Side-chain substitutions in a nanobody modelled against ribosomal protein L19

The target was bacterial L19, a protein of the large (50S) ribosomal subunit. The site was a face of β-strands mixing hydrophobic and polar side chains, bordered by loops and a helical region. All structures were computer models, and effects on binding were predicted from them, not measured.

Target sequence: MSLKFTHKDIEFNIGETVKVQYKIKEKDKERLQAFDGIIMAITGRGDNLTFLVVKKATDGISVERIFPVNSPWIDSIKKIRSPKHKVRRSKLYFLRKERARSL

Starting nanobody sequence: QVKLQESGGGLVQPGESLTLSCAVSVRLSSIVRNGWYRQAPGKQREMVASIYILGETFYLDSVKGRFTVSRDNTKNTVKLQMNSLKPEDTAIYYCNARQMGYDGTEDYWGQGTQVTVSS

Co-folded model of the target and the binder:
């Protein structure tokens, strides 16, 4: 599991809150749809990186979406909020250890 | 293949507590999300609680404040602490694990454990 990705020369880190604008295909047109949430996971390698974004629904449960980093259907990704340093640091150490063991 | 085993269900009185446990057959570092779902007779299965690999938790509004989900990465277990149980919490409770790999996600499910809160 990776800890960061780059999209259009901007670095995005696990635990950041982002707004993903993506294109959707309708009968005779394209339009943009937004998905705002926390980058919860990044998997794959090189050109095949994907990232998971998670948000809270109105009934309190989670809604999630997975995006390929290099998808031509992503119009833009904007940072909304950085994660708290303490929580992000401890989760990064855990993920690094488990990744090393998988090798 | 991820295997899940629930335990801790039973019959209780209103206001009592139960702890459900879910043993996961792989290291939780490969599991991006764990969830607890419930299904009462004649109703659709609903998500009750979820916890993500970074520790973020989400709860159905009707159980918020009474239920707490947690992960123990060293024991490869996920728990649901259920306090102040009500008859409407009566259901079969299922644990779920979502594994994220190179080619997408896969969901795995336990067999379920019955929770009955007497009226």
């Amino acid at each position: 599991m990776s800890l960061k990705f780059t999209h259009k020369d901007i670095e995005f880190n696990i635990g950041e809150t982002v707004k993903v604008q993506y294109k959707i295909k309708e009968k005779d047109k394209e339009r943009l749809q937004a998905f705002d949430g926390i980058i919860m996971a990044i998997t794959g390698r090189g050109d095949n990186l994907t990232f998971l974004v998670v948000k809270k629904a109105t009934d309190g449960i989670s809604v999630e979406r997975i995006f390929p980093v290099n998808s031509p259907w992503i119009d833009s990704i904007k940072k909304i909020r950085s994660p708290k340093h303490k929580v992000r640091r401890s989760k990064l150490y855990f993920l690094r250890k488990e990744r090393a063991r998988s090798l | 293949q991820v295997k899940l085993q629930e335990s801790g269900g039973g019959l209780v009185q209103p206001g009592e507590s139960l702890t459900l446990s879910c043993a996961v057959s792989v290291r939780l570092s490969s599991i991006v999300r764990n969830g607890w779902y419930r299904q009462a007779p004649g109703k659709q299965r609903e998500m009750v609680a979820s916890i993500y690999i970074l520790g973020e938790t989400f709860y159905l509004d009707s159980v918020k404040g009474r239920f707490t989900v947690s992960r123990d990465n060293t024991k490869n277990t996920v728990k649901l602490q259920m306090n102040s149980l009500k008859p409407e919490d009566t259901a079969i409770y299922y644990c779920n694990a979502r594994q994220m790999g190179y080619d997408g996600t896969e969901d795995y499910w336990g067999q379920g454990t019955q929770v009955t809160v007497s009226s």

Residues are numbered sequentially along each chain, not by an antibody convention. The starting binder met the strands through CDR2, CDR3 and nearby framework residues, while CDR1 reached the target's helical Glu98. Each step was compared with the current lead, initially this starting design.

Step 1. R33V replaced a CDR1 arginine that formed a salt bridge with target Glu64. Introduced into the binder, it gave a predicted affinity that was severely compromised. The variant could not be placed reliably on the target. A short, β-branched hydrophobic residue may have been ill suited beside the acidic Glu64, although this result did not show that a positive charge was required.

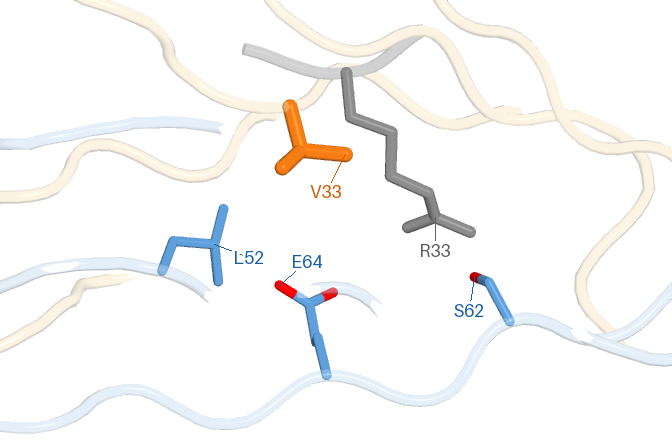
R33V near target Leu52, Ser62 and Glu64, with the old side chain gray, the new one orange and target residues blue. Each close-up shows one of several predicted models, with close polar atoms joined by dashes; the text counts only contacts that most of the models share.

Step 2. I53S altered a CDR2 isoleucine that lay against target Met1 and Leu95. According to the structural model, it greatly decreased binding, and no dependable binding geometry emerged. A small, polar serine probably could not replace the hydrophobic contact with these two side chains.

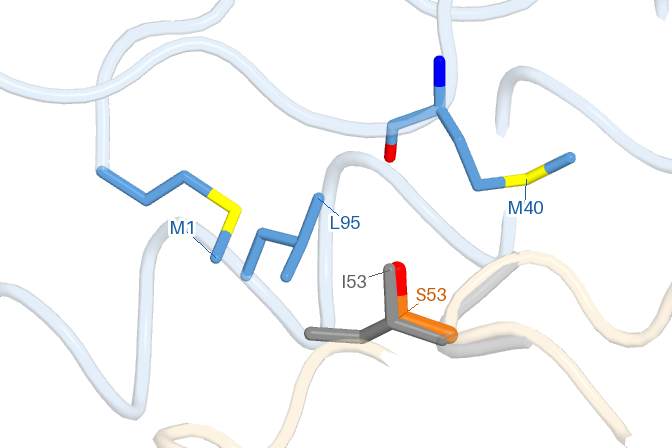
I53S, overlaid on the earlier design's pose, with target Met1, Met40 and Leu95.

Step 3. G101Y/D103N changed two CDR3 residues: Gly101, whose backbone hydrogen-bonded to target Thr43, and Asp103, which had no persistent partner. The modelled interface afterwards was plausibly far less stable, and the binder's position was uncertain. The loop may have needed the flexibility of glycine, but the two substitutions were not separated.

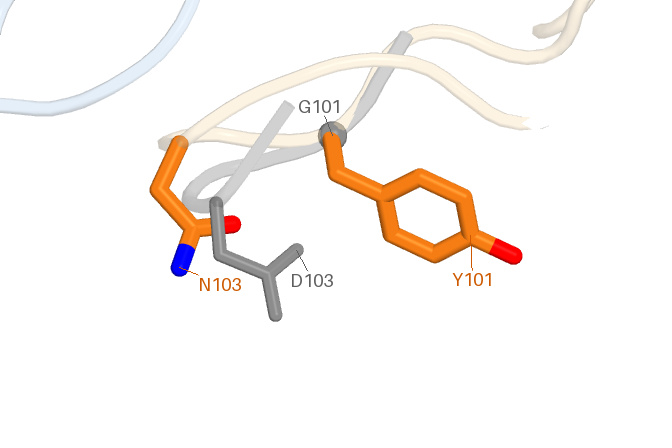
G101Y/D103N, overlaid on the earlier design's pose, with no target residue near enough to be drawn.

Step 4. S29L removed a CDR1 hydroxyl that hydrogen-bonded to target Glu98. The variant's predicted engagement with the target likely remained steady, and the lead was unchanged. Leu29 rested on target Phe94 instead, while binder Arg27 lost its packing against target Arg101. The new hydrophobic contact may have roughly offset what was given up.

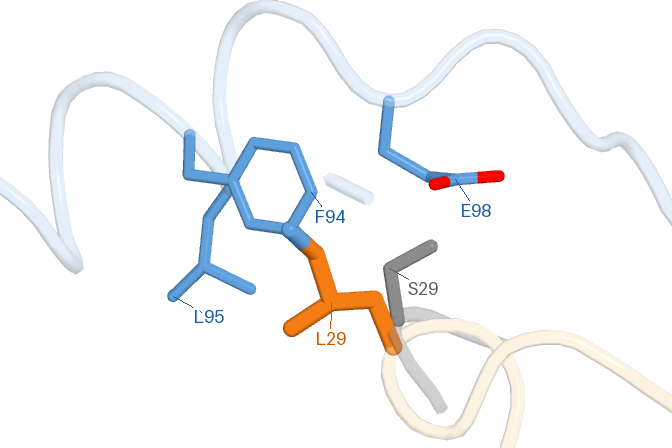
S29L with target Phe94, Leu95 and Glu98.

Step 5. R27Q/R33Q neutralized two CDR1 arginines. Arg27 paired with target Glu98 but also lay against the like-charged target Arg101, and Arg33 paired with target Glu64. In the presence of both substitutions, predicted binding appeared essentially unaffected, and they were not retained. Gln27 only grazed its former partners, and Gln33 made no lasting contact. Neither salt bridge therefore seemed essential, though relief of repulsion from Arg101 may have masked some cost. The penalty in step 1 more likely reflected the shape or hydrophobicity of valine than the missing charge.

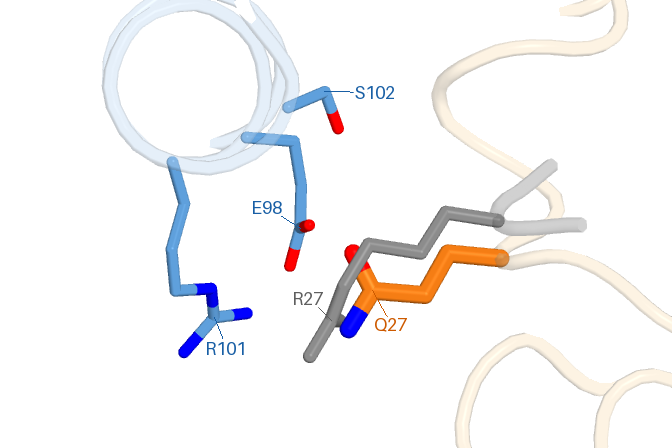
R27Q with target Glu98, Arg101 and Ser102.

Step 6. L54S substituted a CDR2 leucine in contact with target Ile14 and Met40. Once introduced, it gave a much lower predicted affinity, with no well-defined complex. As at position 53, serine presumably offered too little nonpolar surface for a hydrophobic part of the target.

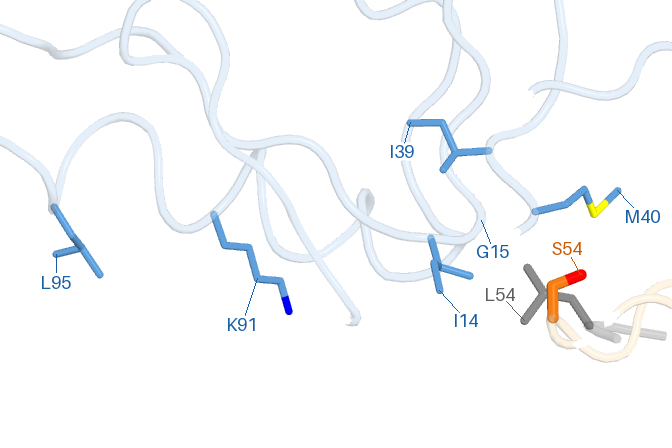
L54S with target Ile14, Met40, Lys91 and Leu95 among the surrounding residues.

Step 7. S29N/Y52L combined changes in CDR1 and CDR2. Ser29 hydrogen-bonded to target Glu98, while Tyr52 covered target Met40, Val54 and Ser62 and hydrogen-bonded to Ser62 and Glu64. According to the model, the pair sharply decreased binding and left the binder without a reliable placement. Since position 29 had tolerated leucine, loss of the broad ring at 52 was the likelier cause, though this was not isolated.

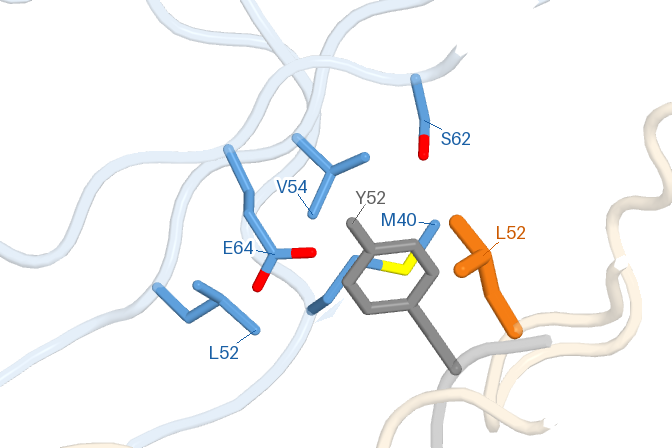
Y52L with target Met40, Leu52, Val54, Ser62 and Glu64.

Step 8. L54Y/R98Y placed tyrosines at CDR2 Leu54, which touched target Ile14 and Met40, and at CDR3 Arg98, which formed a salt bridge with target Glu64. The resulting interface was plausibly much less stable in the model, and its geometry was unresolved. Loss of the ion pair, crowding at 98 or a hydroxyl among hydrophobic neighbours at 54 could each have been responsible.

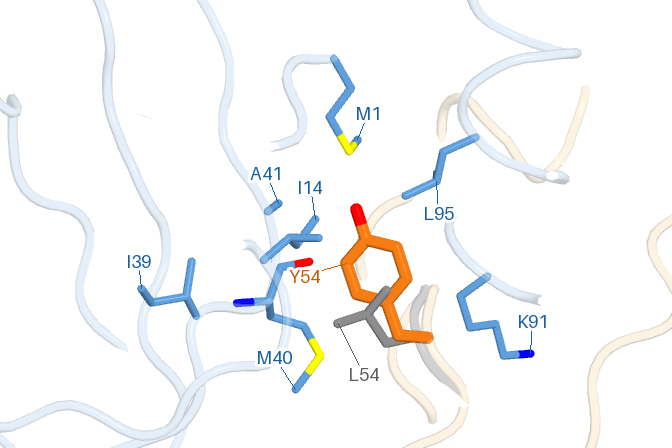
L54Y, overlaid on the earlier design's pose, with target residues including Met1, Ile14, Met40 and Leu95.

Step 9. F58I/Y102F changed CDR2 Phe58, which spanned target Val54, Lys56, Ile61 and Ser62, and CDR3 Tyr102, which lay on target Gly44 and Arg45. The variant's predicted engagement likely faded substantially. Ile58 reached only Lys56 and Ser62, and Phe102 moved to target Asn48. In the framework, Met47 and Leu60 lost target Ile61, and Asp61 lost its backbone hydrogen bond to target Asp59. The ring at 58 may have held this whole edge in place, although Y102F could have contributed.

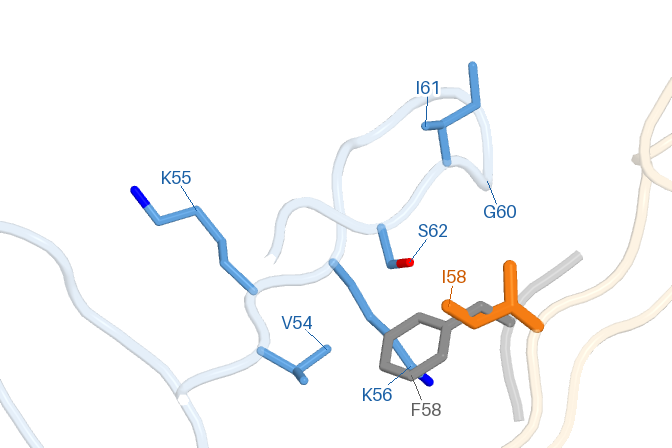
F58I with target Val54, Lys56, Ile61, Ser62 and their neighbours.

Step 10. S50W/M100R enlarged CDR2 Ser50, hydrogen-bonded to target Ser62, and put a charge at CDR3 Met100, which sat against target Thr43, Thr50, Phe51 and Leu52. With both present, predicted binding appeared greatly diminished. Trp50 met target Ile61 and Ser62 without the hydrogen bond. Arg100 touched target Thr43 and Ile66 and hydrogen-bonded to Thr50, but left Phe51 and Leu52. Binder Tyr102 gained a hydrogen bond to target Asn48, while the same three framework contacts disappeared as in step 9. Tryptophan may have wedged that edge open, and arginine may have suited the partly hydrophobic patch poorly.

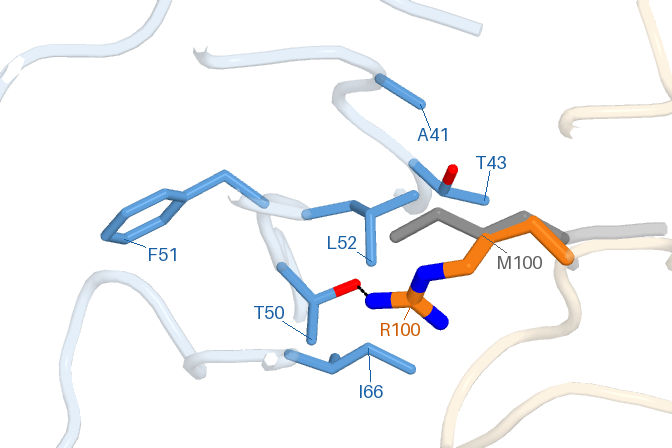
M100R with target Ala41, Thr43, Thr50, Phe51, Leu52 and Ile66.

Step 11. Y52F/E56A trimmed two CDR2 residues: Tyr52, which packed on the strands and hydrogen-bonded to target Ser62 and Glu64, and Glu56, which lay on target Ile38 and Met40. Introduced together, they gave an improved predicted affinity, and this variant became the current lead. Phe52 kept target Met40, Val54 and Ser62 and added packing against target Leu52 and Glu64. Ala56 retained Met40, which binder Phe58 now also reached. Binder Arg27, Ile53 and Leu54 lost contact with target Arg101, Leu95 and Met40, respectively. Removing a hydroxyl and a carboxylate plausibly lowered the cost of excluding water around Met40, but neither change could be credited alone.

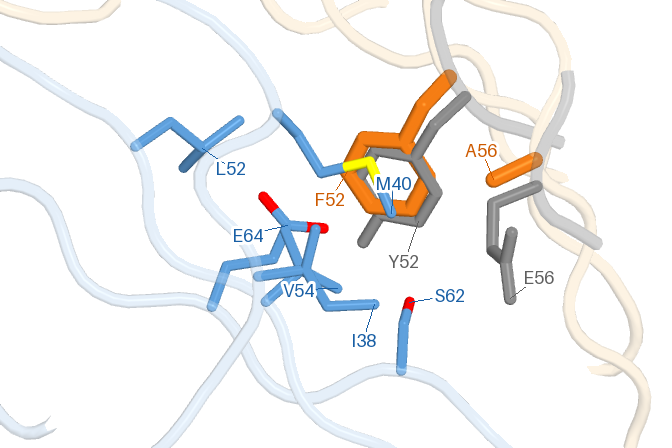
Y52F/E56A with target Ile38, Met40, Leu52, Val54, Ser62 and Glu64.

Step 12. F52S removed the ring that now covered target Met40, Leu52, Val54, Ser62 and Glu64. According to the structural model, it markedly decreased binding, and no trustworthy pose was found. Together with steps 7 and 11, this suggested that position 52 depended on its aromatic surface more than on hydrogen bonding.

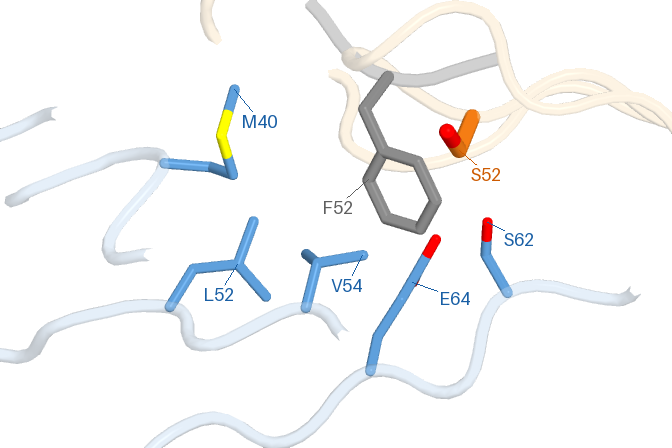
F52S with target Met40, Leu52, Val54, Ser62 and Glu64.

Step 13. M100H replaced the CDR3 methionine, which in the current lead touched target Thr43, Thr50 and Leu52. The computed interface afterwards was plausibly far less stable. His100 hydrogen-bonded to Thr43 and touched target Ile66 but lost Thr50 and Leu52, while binder Arg98 added packing against target Glu64. As with arginine in step 10, a new hydrogen bond apparently could not make up for the fit of a flexible, nonpolar chain.

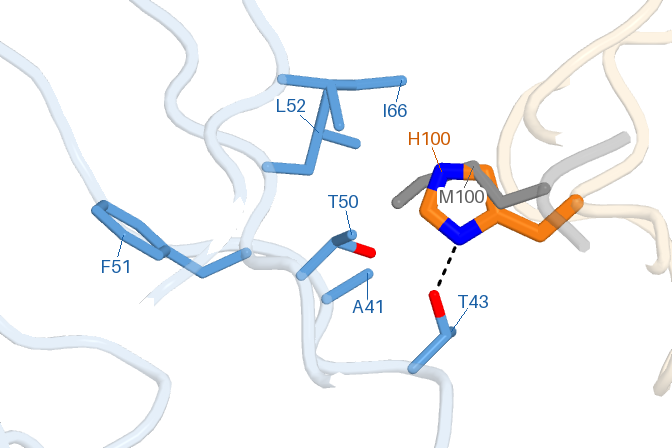
M100H with target Ala41, Thr43, Thr50, Phe51, Leu52 and Ile66.

Step 14. I53Y/G101Q enlarged CDR2 Ile53, then resting on target Met1, and CDR3 Gly101, which only brushed target Thr43. The variant's predicted engagement likely fell steeply, and its orientation could not be established. Either crowding at 53 or a stiffer CDR3 might have been responsible. Both variants lacking Gly101 fared poorly, but each carried a second substitution.

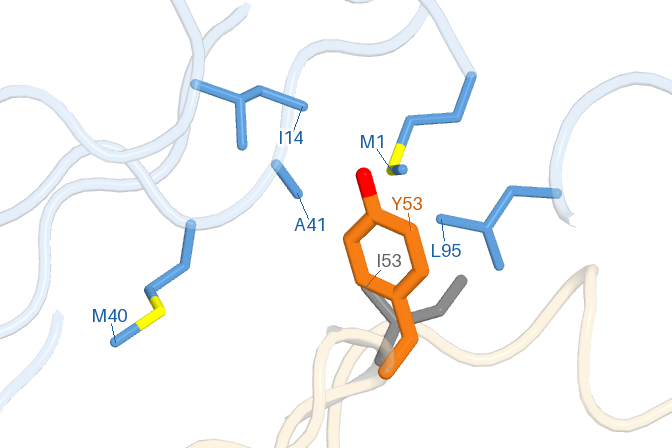
I53Y, overlaid on the earlier design's pose, with target Met1, Ile14, Met40, Ala41 and Leu95.

Step 15. L54F exchanged the CDR2 leucine, by then touching target Ile14 and Leu95, for an aromatic residue. In its presence, predicted binding appeared enhanced, and it was carried forward into the lead. Phe54 kept both partners and reached target Met1, Leu3, Val87 and Lys91, while binder Ser29 and Ile53 gained contact with Leu95. The ring seemed to fill a hydrophobic pocket that leucine had only partly occupied. Size alone at 54 was thus an unlikely explanation for step 8, leaving the hydroxyl, R98Y or the different background.

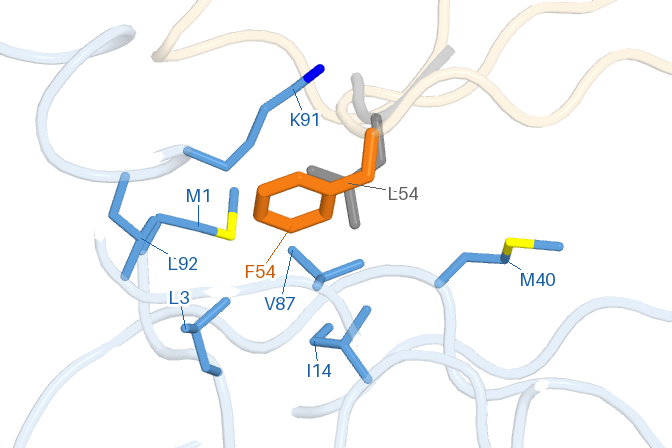
L54F with target Met1, Leu3, Ile14, Met40, Val87, Lys91 and Leu92.

Step 16. Q99M/G104K changed two CDR3 residues, neither of which contacted the target consistently. Introduced into the binder, the pair gave an improved predicted affinity and joined the current lead. Met99 still had no steady partner, Lys104 merely grazed target Ile66, and binder Asp103 came to rest on target Pro68. These contacts did little to explain the gain, which may have come from a change in loop conformation.

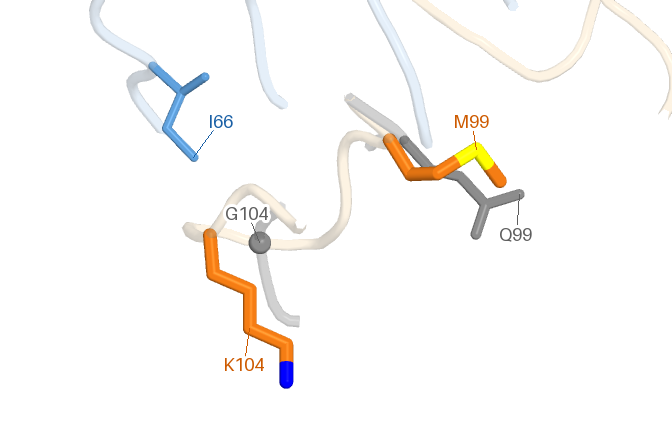
Q99M/G104K with target Ile66.

Step 17. F58L replaced the CDR2 ring lying across target Met40, Val54, Lys56, Ile61 and Ser62. According to the structural model, it strongly decreased binding. Leu58 made only marginal contact with Val54, Lys56 and Ser62. Binder Met47 lost target Ile61, and binder Ser50 and Phe52 both lost target Ser62. This single substitution supported the inference from step 9 that the flat ring steadied its neighbours in a way that branched aliphatic residues did not.

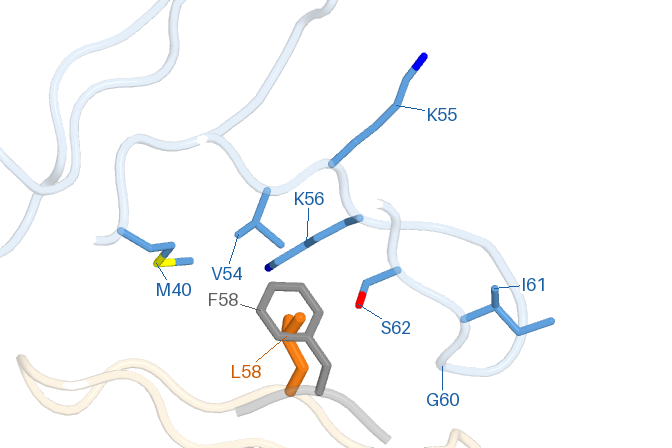
F58L with target Met40, Val54, Lys56, Ile61, Ser62 and their neighbours.

The best design overall was the lead from step 16, carrying Y52F/L54F/E56A/Q99M/G104K. Its predicted binding was far better than that of the starting design, and its interface was modelled with confidence.

Final nanobody sequence: QVKLQESGGGLVQPGESLTLSCAVSVRLSSIVRNGWYRQAPGKQREMVASIFIFGATFYLDSVKGRFTVSRDNTKNTVKLQMNSLKPEDTAIYYCNARMMGYDKTEDYWGQGTQVTVSS

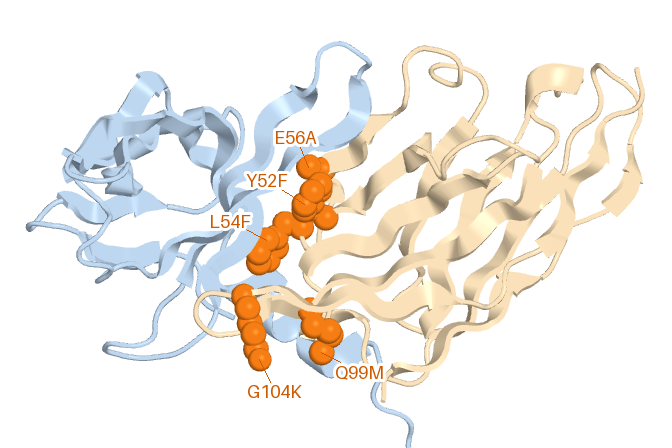
The final complex, with the target pale blue, the binder pale orange and side chains differing from the start shown as orange spheres.

For this target, the predictions favored an interface carried by three CDR2 phenylalanines. Binder Phe52 covered the strands around target Met40, Leu52 and Val54; Phe54 filled the pocket lined by target Met1, Leu3, Ile14, Val87, Lys91 and Leu95; and Phe58 supported the edge near target Ile61 and Ser62. Hydrophobic Ile53 and flexible, nonpolar Met100 completed the binder's packing. Evidence from paired substitutions pointed more tentatively to small residues at binder positions 50 and 56, glycine at 101, arginine at 98 opposite target Glu64, and the Met99/Lys104 combination. The CDR1 salt bridges and the Ser29 hydrogen bond appeared dispensable. The predictions disfavored serine at 52, 53 or 54, branched aliphatic residues at 58, valine at 33, and polar replacements for Met100, even when these formed a new hydrogen bond.